Engineer: The site on this phage-like protein from Yersinia mixes oily side chains with acidic, basic and amide groups, spread over helices and strands. How does an antibody Fv cover the nonpolar parts without leaving buried polar groups unpaired?

The target sequence: MADKLIRLASNCSVMASDILSVEVNCNGYIVVTTSAGKYDAEVGYGELTYQARDRLINEINKALE

The starting Fv: VH: QVQLVQSGAEVKKPGASVKVSCKASGYGILLDLIHWVRQAPGQGLEWMGRILIKIGDTKYAPRLQDRVTMTRDTSTSTVYMELSSLRSEDTAVYYCARDKSPSPKYWGQGTTVTVSS VL: DVVMTQSPLSLPVTLGQPASISCKSSQSLLFPDGENLLNWFQQRPGQSPRRLIYWASTRDSGVPDRFSGSGSGTDFTLKISRVEAEDVGVYYCMQSLHLPWTFGQGTRLEIK

Modelled complex:
Amino acid sequence: MADKLIRLASNCSVMASDILSVEVNCNGYIVVTTSAGKYDAEVGYGELTYQARDRLINEINKALE
Amino acid sequence: QVQLVQSGAEVKKPGASVKVSCKASGYGILLDLIHWVRQAPGQGLEWMGRILIKIGDTKYAPRLQDRVTMTRDTSTSTVYMELSSLRSEDTAVYYCARDKSPSPKYWGQGTTVTVSS
Amino acid sequence: DVVMTQSPLSLPVTLGQPASISCKSSQSLLFPDGENLLNWFQQRPGQSPRRLIYWASTRDSGVPDRFSGSGSGTDFTLKISRVEAEDVGVYYCMQSLHLPWTFGQGTRLEIK
């Protein structure tokens, strides 16, 4: 299966297959855990935090098909 | 459309354990959270916990954490909830539900567990 | 645990009349992005719960516009502008900000 690059922030992308979790912490940040470490993901303009998390999860889940 | 199909009804004796399965139809659930919620007869809803399918990470309600175990099989898109040391007050309908932020949106049909001597 | 308190617990309504259900939380449900993590579910007799409202006021897809949610912080309301026969069931509020997630006791809506 082809793997895909998932953009987390303007200068941060990771391969979908490296992503282990996408969670929102109590301070409202989206934390993406990968095999290489943890990264914050940006909330897009006009997005709410949980909208952005769901967008990323859907994007990653589709890429991992 | 997303569907969650649960295993069939169970009758158990006090002190036994029960394991309920919840299979998600479709794909793309690996990073999803699956919740378990139960409802005793004539009562309200109680959140039991949730599992992240890809890595098996769990969070349990403190009231149940000593007796509940959630596991998954990623190859079959199936999650399991096991409740041990059953008591009569564990008689309930057990639901699995798939999260779509900010809360569970897609619910299984429910599994009736009856605990009686 | 965050305690969710609904009122009334029993709500008989004449067809076509409005209905209103109150939900109060023991802690604020306001999230840092400005949304309230308060949800409303409907459970028709013999069925699984169905999400109606999320973020206190956003209707889920396929939910009729006669359902509306409002409120902020600790005080929330679900309104049905014109009750229909299919609305019979139990309505639950649920907070999804603080673990463990908690539900109100439920409000049983009946046609009188």

Analyst: We can compare edits one trial at a time. All structures and binding outcomes here are computational estimates, and none has been measured. Binder residues carry VH or VL and are numbered sequentially along each chain, not by an antibody scheme.

Engineer: VH Leu31, in CDR-H1, rests against target Ile60, and its backbone hydrogen-bonds to target Asn61. Does VH L31N reduce the binder's affinity?

Analyst: Yes, it is predicted to reduce it, so leucine stays. The variant has no reliable modelled placement. A polar amide is probably a poor substitute for hydrocarbon beside an isoleucine.

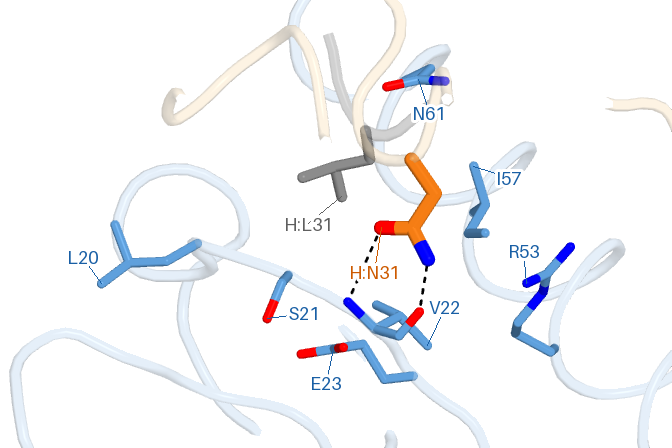
VH L31N near target Ser21, Ile57 and Asn61, with the old side chain gray, the new one orange and target residues blue. Throughout, dashed lines are the polar contacts of just the one model drawn; only those that persist from model to model count as bonds in the text.

Engineer: In CDR-L1, VL Phe31 nestles among target Val24, Gly28, Thr49 and Tyr50, and VL Leu37 also meets that tyrosine. VL F31V/L37M: keep or toss?

Analyst: Toss; predicted binding worsens. The new contacts are uncertain. Valine may be too small to fill the ring's space, but its effect cannot be separated from the methionine's.

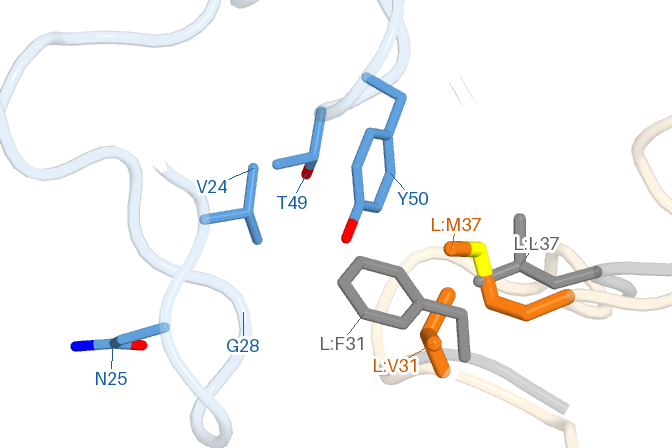
VL F31V/L37M with target Val24, Gly28, Thr49 and Tyr50.

Engineer: VH L31H puts an imidazole in place of the leucine touching target Ile60. Choose one label: beneficial, detrimental or neutral.

Analyst: Detrimental, by prediction, and no dependable bound arrangement emerges. Histidine has bulk, but its flat, polar ring likely suits this nonpolar spot less well than leucine does.

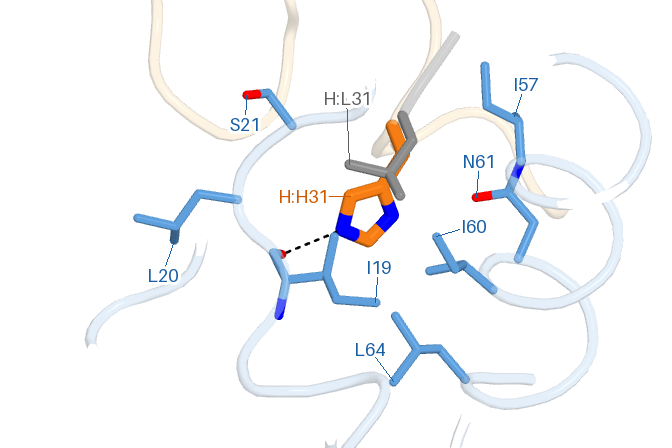
VH L31H with target Ile19, Ile60 and Asn61.

Engineer: VH Asp99, in CDR-H3, forms a salt bridge with target Arg53. Describe how the VH D99G variant binds compared with the running best.

Analyst: It is expected to bind more weakly. Its geometry is unresolved, but glycine has no charge to offer the arginine and may also loosen the loop.

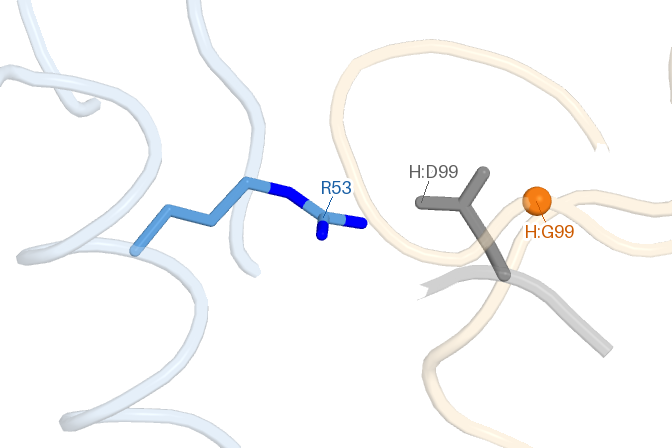
VH D99G with target Arg53.

Engineer: Take VH L31V/VL F31E, replacing the leucine on target Ile60 and the ring beside target Val24 and Tyr50. True or false: this would boost affinity.

Analyst: False; computed affinity goes down, with no trustworthy picture of the interface. Valine shortens one hydrophobic side chain, while glutamate brings charge to where a ring sits. Either or both could be responsible.

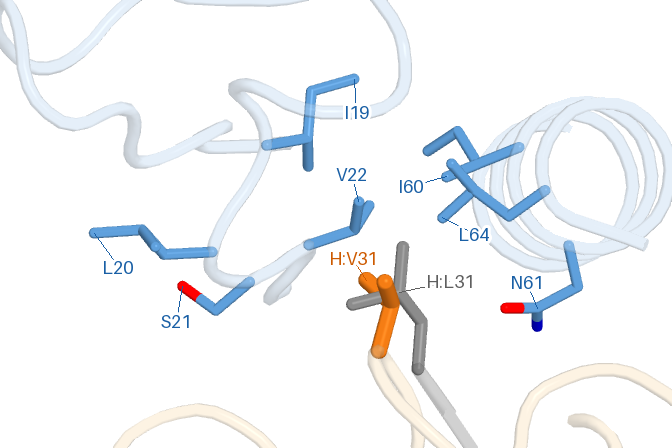
VH L31V with target Ile19, Ile60 and Asn61.

Engineer: VH Leu30 only grazes target Asn61 and Leu64. VH Ser101 lies against target Tyr50 and hydrogen-bonds to target Arg53 and Asp54. With VH L30F/S101F, would the complex be more or less stable?

Analyst: Less stable, the prediction says, without settling how the variant sits. Losing serine's hydroxyl and crowding the helix is a plausible cause, though the other phenylalanine may contribute.

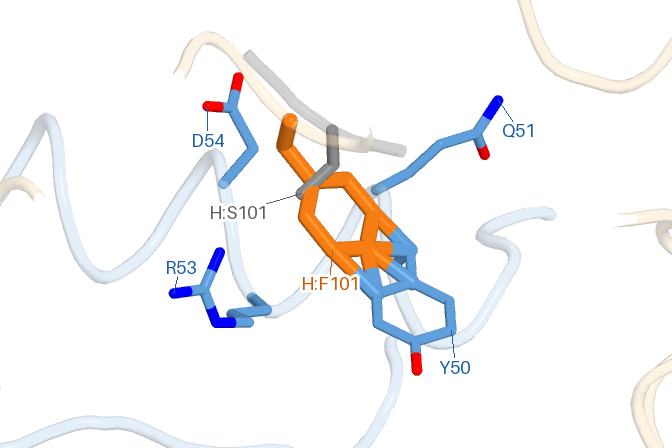
VH S101F with target Tyr50, Arg53 and Asp54.

Engineer: VH Gly28 makes a backbone hydrogen bond to target Asn61. Does VH G28L reduce affinity?

Analyst: No, predicted affinity stays about as it is. The leucine touches target Leu64, but the backbone bond goes, as does the contact between VH Tyr27 and target Glu65. Gain and loss seem to cancel, and the starting design remains the running best.

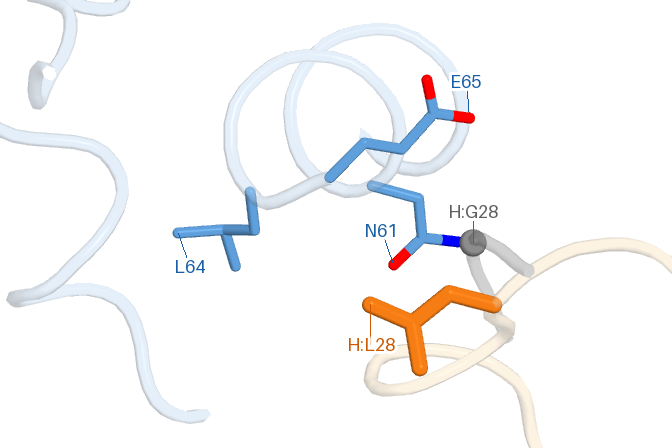
VH G28L with target Asn61, Leu64 and Glu65.

Engineer: VH L31D swaps the leucine against target Ile60 for an acid. Keep or toss, binding-wise?

Analyst: Toss; modelled binding worsens, and the new contacts cannot be assigned. Stripping water from a carboxylate beside nonpolar side chains is costly, which would fit the asparagine and histidine results.

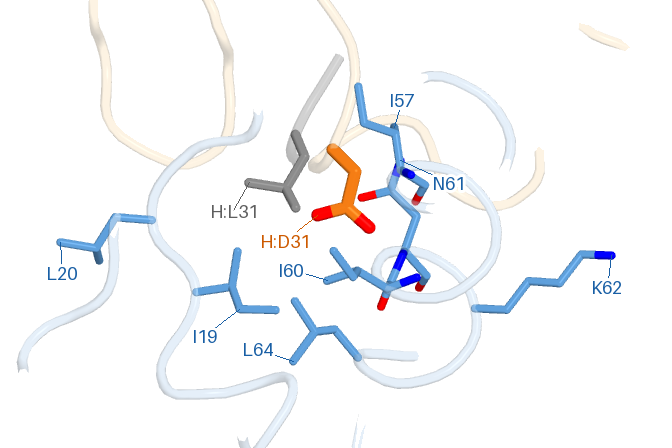
VH L31D laid onto the earlier design's pose, with target Ile57, Ile60 and Asn61.

Engineer: VL F31P replaces the ring that meets target Val24, Gly28, Thr49 and Tyr50. Beneficial, detrimental or neutral?

Analyst: Detrimental to predicted binding, with the bound orientation left in doubt. This edit stands alone, so it suggests the phenylalanine matters, although proline could also be bending the loop.

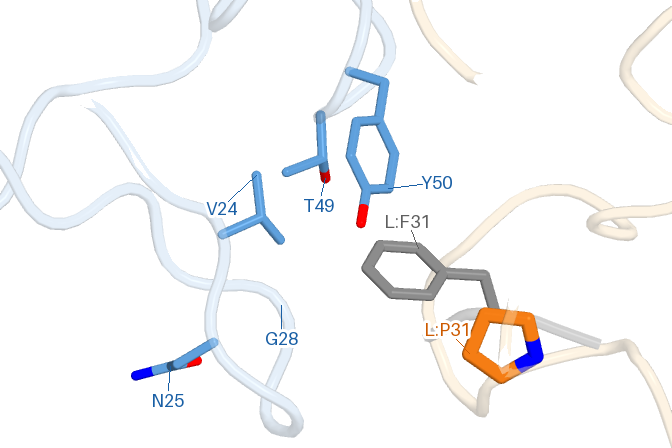
VL F31P laid onto the earlier design's pose, with target Val24, Gly28, Thr49 and Tyr50.

Engineer: VH Ile55, in CDR-H2, leans on target Leu20, while VH Lys100 hardly reaches target Asp54. How does VH I55P/K100H bind compared with the running best?

Analyst: More weakly, as computed, so neither edit is carried forward. No clear structure results. Proline may disturb the hydrophobic contact, or histidine may serve less well than lysine near an acid.

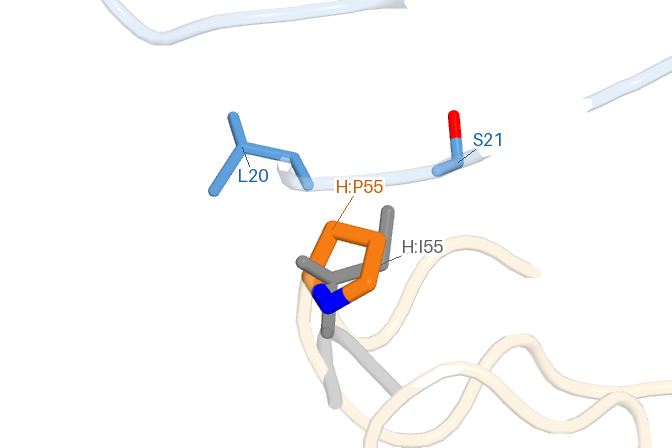
VH I55P with target Leu20 and Ser21.

Engineer: VH Lys54 hydrogen-bonds to the backbone of target Ile19, and VL Glu35 sits against target Leu48. True or false: VH K54R/VL E35T would boost affinity.

Analyst: True, predicted affinity goes up by a large margin, and this becomes the running best. The arginine bonds to the backbones of target Ser17 and Ile19 and lies along target Ile19 and Leu20. The threonine still touches target Leu48. Elsewhere, VH Tyr27 loses target Glu65 and VL Leu37 loses target Tyr50. Arginine's broad guanidinium can bridge backbone carbonyls, and threonine removes a charge beside a leucine, so either could account for the gain.

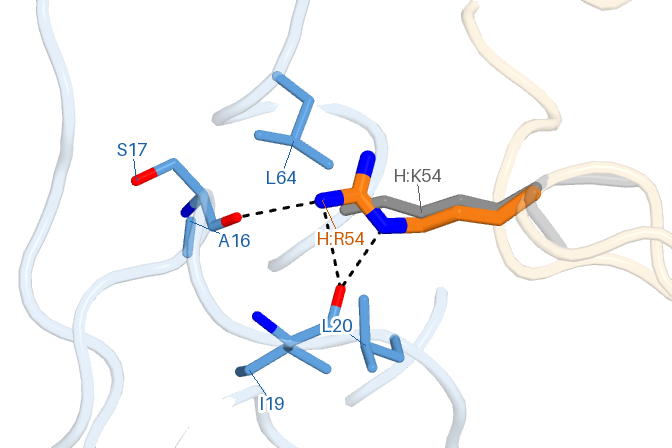
VH K54R with target Ser17, Ile19 and Leu20.

Engineer: VH L33Y/R54V replaces that arginine, with its bonds to the target backbone, and a leucine that just brushes target Arg53. Would the complex be more or less stable?

Analyst: More stable in the prediction, so both edits join VL Thr35 in the running best. VH Tyr33 hydrogen-bonds to target Glu23, and VH Val54 rests on target Leu20. VH Leu31 now reaches target Ile19, VH Lys100 bonds to target Asn58, and VL Leu37 regains target Tyr50. In exchange, VH Arg50 loses its salt bridge to target Glu23, and VH Ser101 gives up its contact with target Tyr50 and its side-chain bond to target Asp54. Tyrosine may be taking over as the glutamate's partner, though neither edit is isolated. The bonds made by VH Arg54 appear dispensable in this setting.

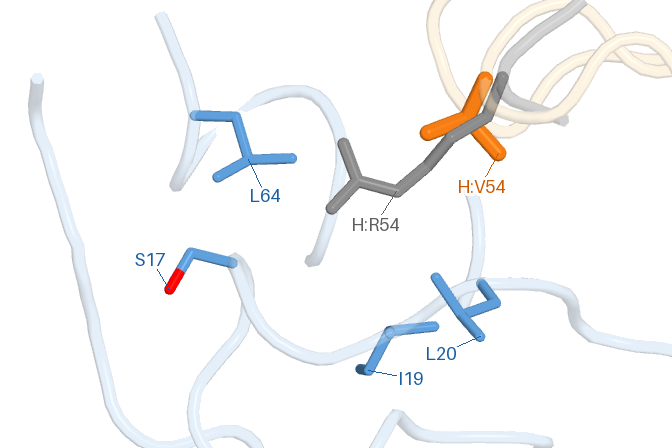
VH R54V with target Ser17, Ile19 and Leu20.

Engineer: VH D99E lengthens the acid paired with target Arg53 by one methylene. Does it reduce affinity?

Analyst: No, it raises the computed affinity and enters the running best. The salt bridge persists, VH Tyr33 now also presses against target Glu23, and VH Asp57 no longer sits close to that like charge. The extra reach probably preserves the ion pair while letting neighbouring residues settle more comfortably.

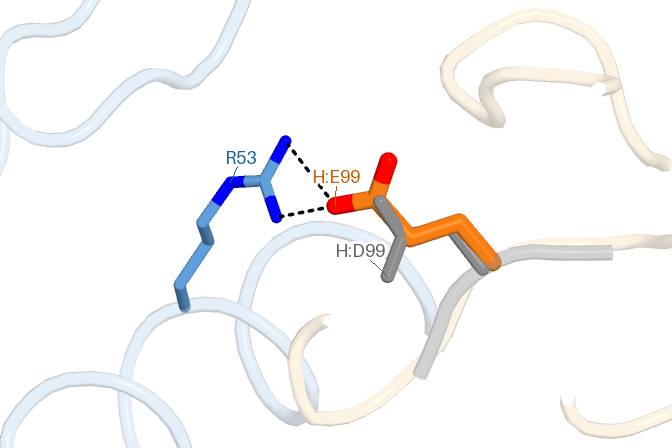
VH D99E with target Arg53.

Engineer: VH Arg50 now only skims target Glu23, and VH Ser101 holds target Asp54 through a backbone hydrogen bond. VH R50S/S101R: keep or toss?

Analyst: Toss; predicted binding is far worse, and no credible docked arrangement remains. Arginine may be too large for the serine's place, even near an acid. Removing positive charge near target Glu23 could hurt as well.

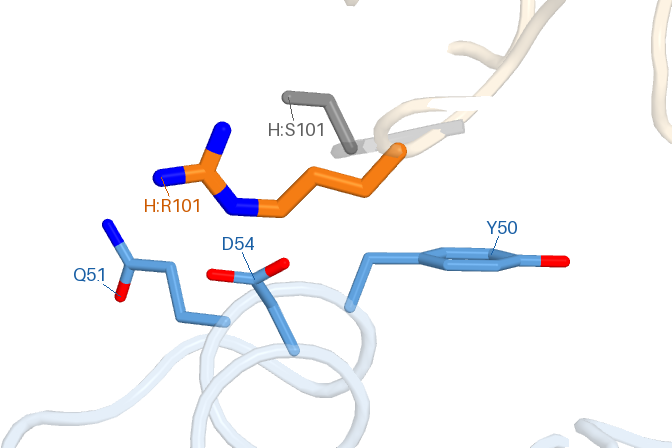
VH S101R with target Tyr50, Gln51 and Asp54.

Engineer: In the running best, VH Leu30 touches target Leu64 and bonds through its backbone to target Asn61, as VH Ser101 does to target Asp54. Which label fits VH L30T/S101K: beneficial, detrimental or neutral?

Analyst: Detrimental, as modelled. Both new residues keep those contacts, while VH Tyr33 loses its packing against target Glu23. The contacts do not clearly explain the decline or show which edit causes it.

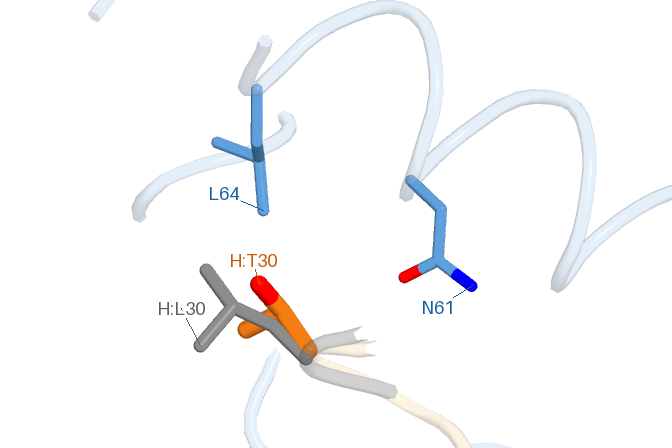
VH L30T with target Asn61 and Leu64.

Engineer: Which design is best overall?

Analyst: The one carrying VH L33Y/K54V/D99E and VL E35T relative to the start. It is predicted to bind far better than the starting design, and its interface is modelled with confidence.

Its sequence: VH: QVQLVQSGAEVKKPGASVKVSCKASGYGILLDYIHWVRQAPGQGLEWMGRILIVIGDTKYAPRLQDRVTMTRDTSTSTVYMELSSLRSEDTAVYYCAREKSPSPKYWGQGTTVTVSS VL: DVVMTQSPLSLPVTLGQPASISCKSSQSLLFPDGTNLLNWFQQRPGQSPRRLIYWASTRDSGVPDRFSGSGSGTDFTLKISRVEAEDVGVYYCMQSLHLPWTFGQGTRLEIK

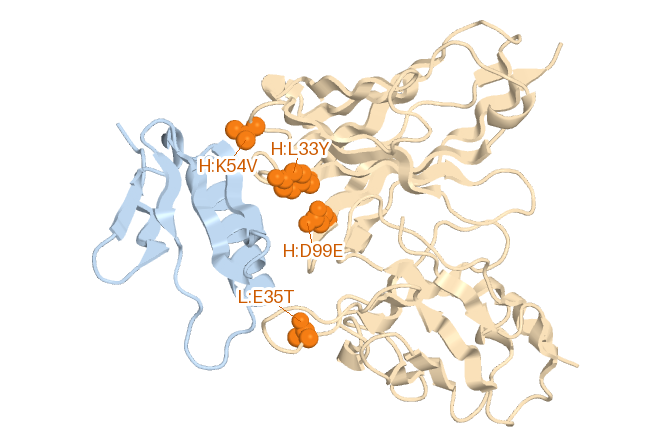
The whole final complex, with the target pale blue, the binder pale orange and side chains that differ from the start as orange spheres.

Engineer: So what does this target want from a binder?

Analyst: The predictions favor hydrophobic anchors around well-matched polar partners. VH Leu31 covers target Ile19, Ser21 and Ile60, and the aromatic VL Phe31 fits beside target Val24 and Tyr50. Target Arg53 calls for an acid at VH 99, with glutamate preferred to aspartate. CDR-H1 hydrogen-bonds to target Asn61, and VL Asp33 to target Thr49.

They also favor VH Tyr33 facing target Glu23, nonpolar VH Val54 and VH Ile55 over target Leu20, and uncharged VL Thr35 beside target Leu48, though that evidence comes from paired edits.

They disfavor polar or charged residues at VH 31, giving up the ring at VL 31, and glycine at VH 99. Every variant with a bulky residue at VH 101 also fares worse, always alongside another edit, so the small serine is the safer choice there.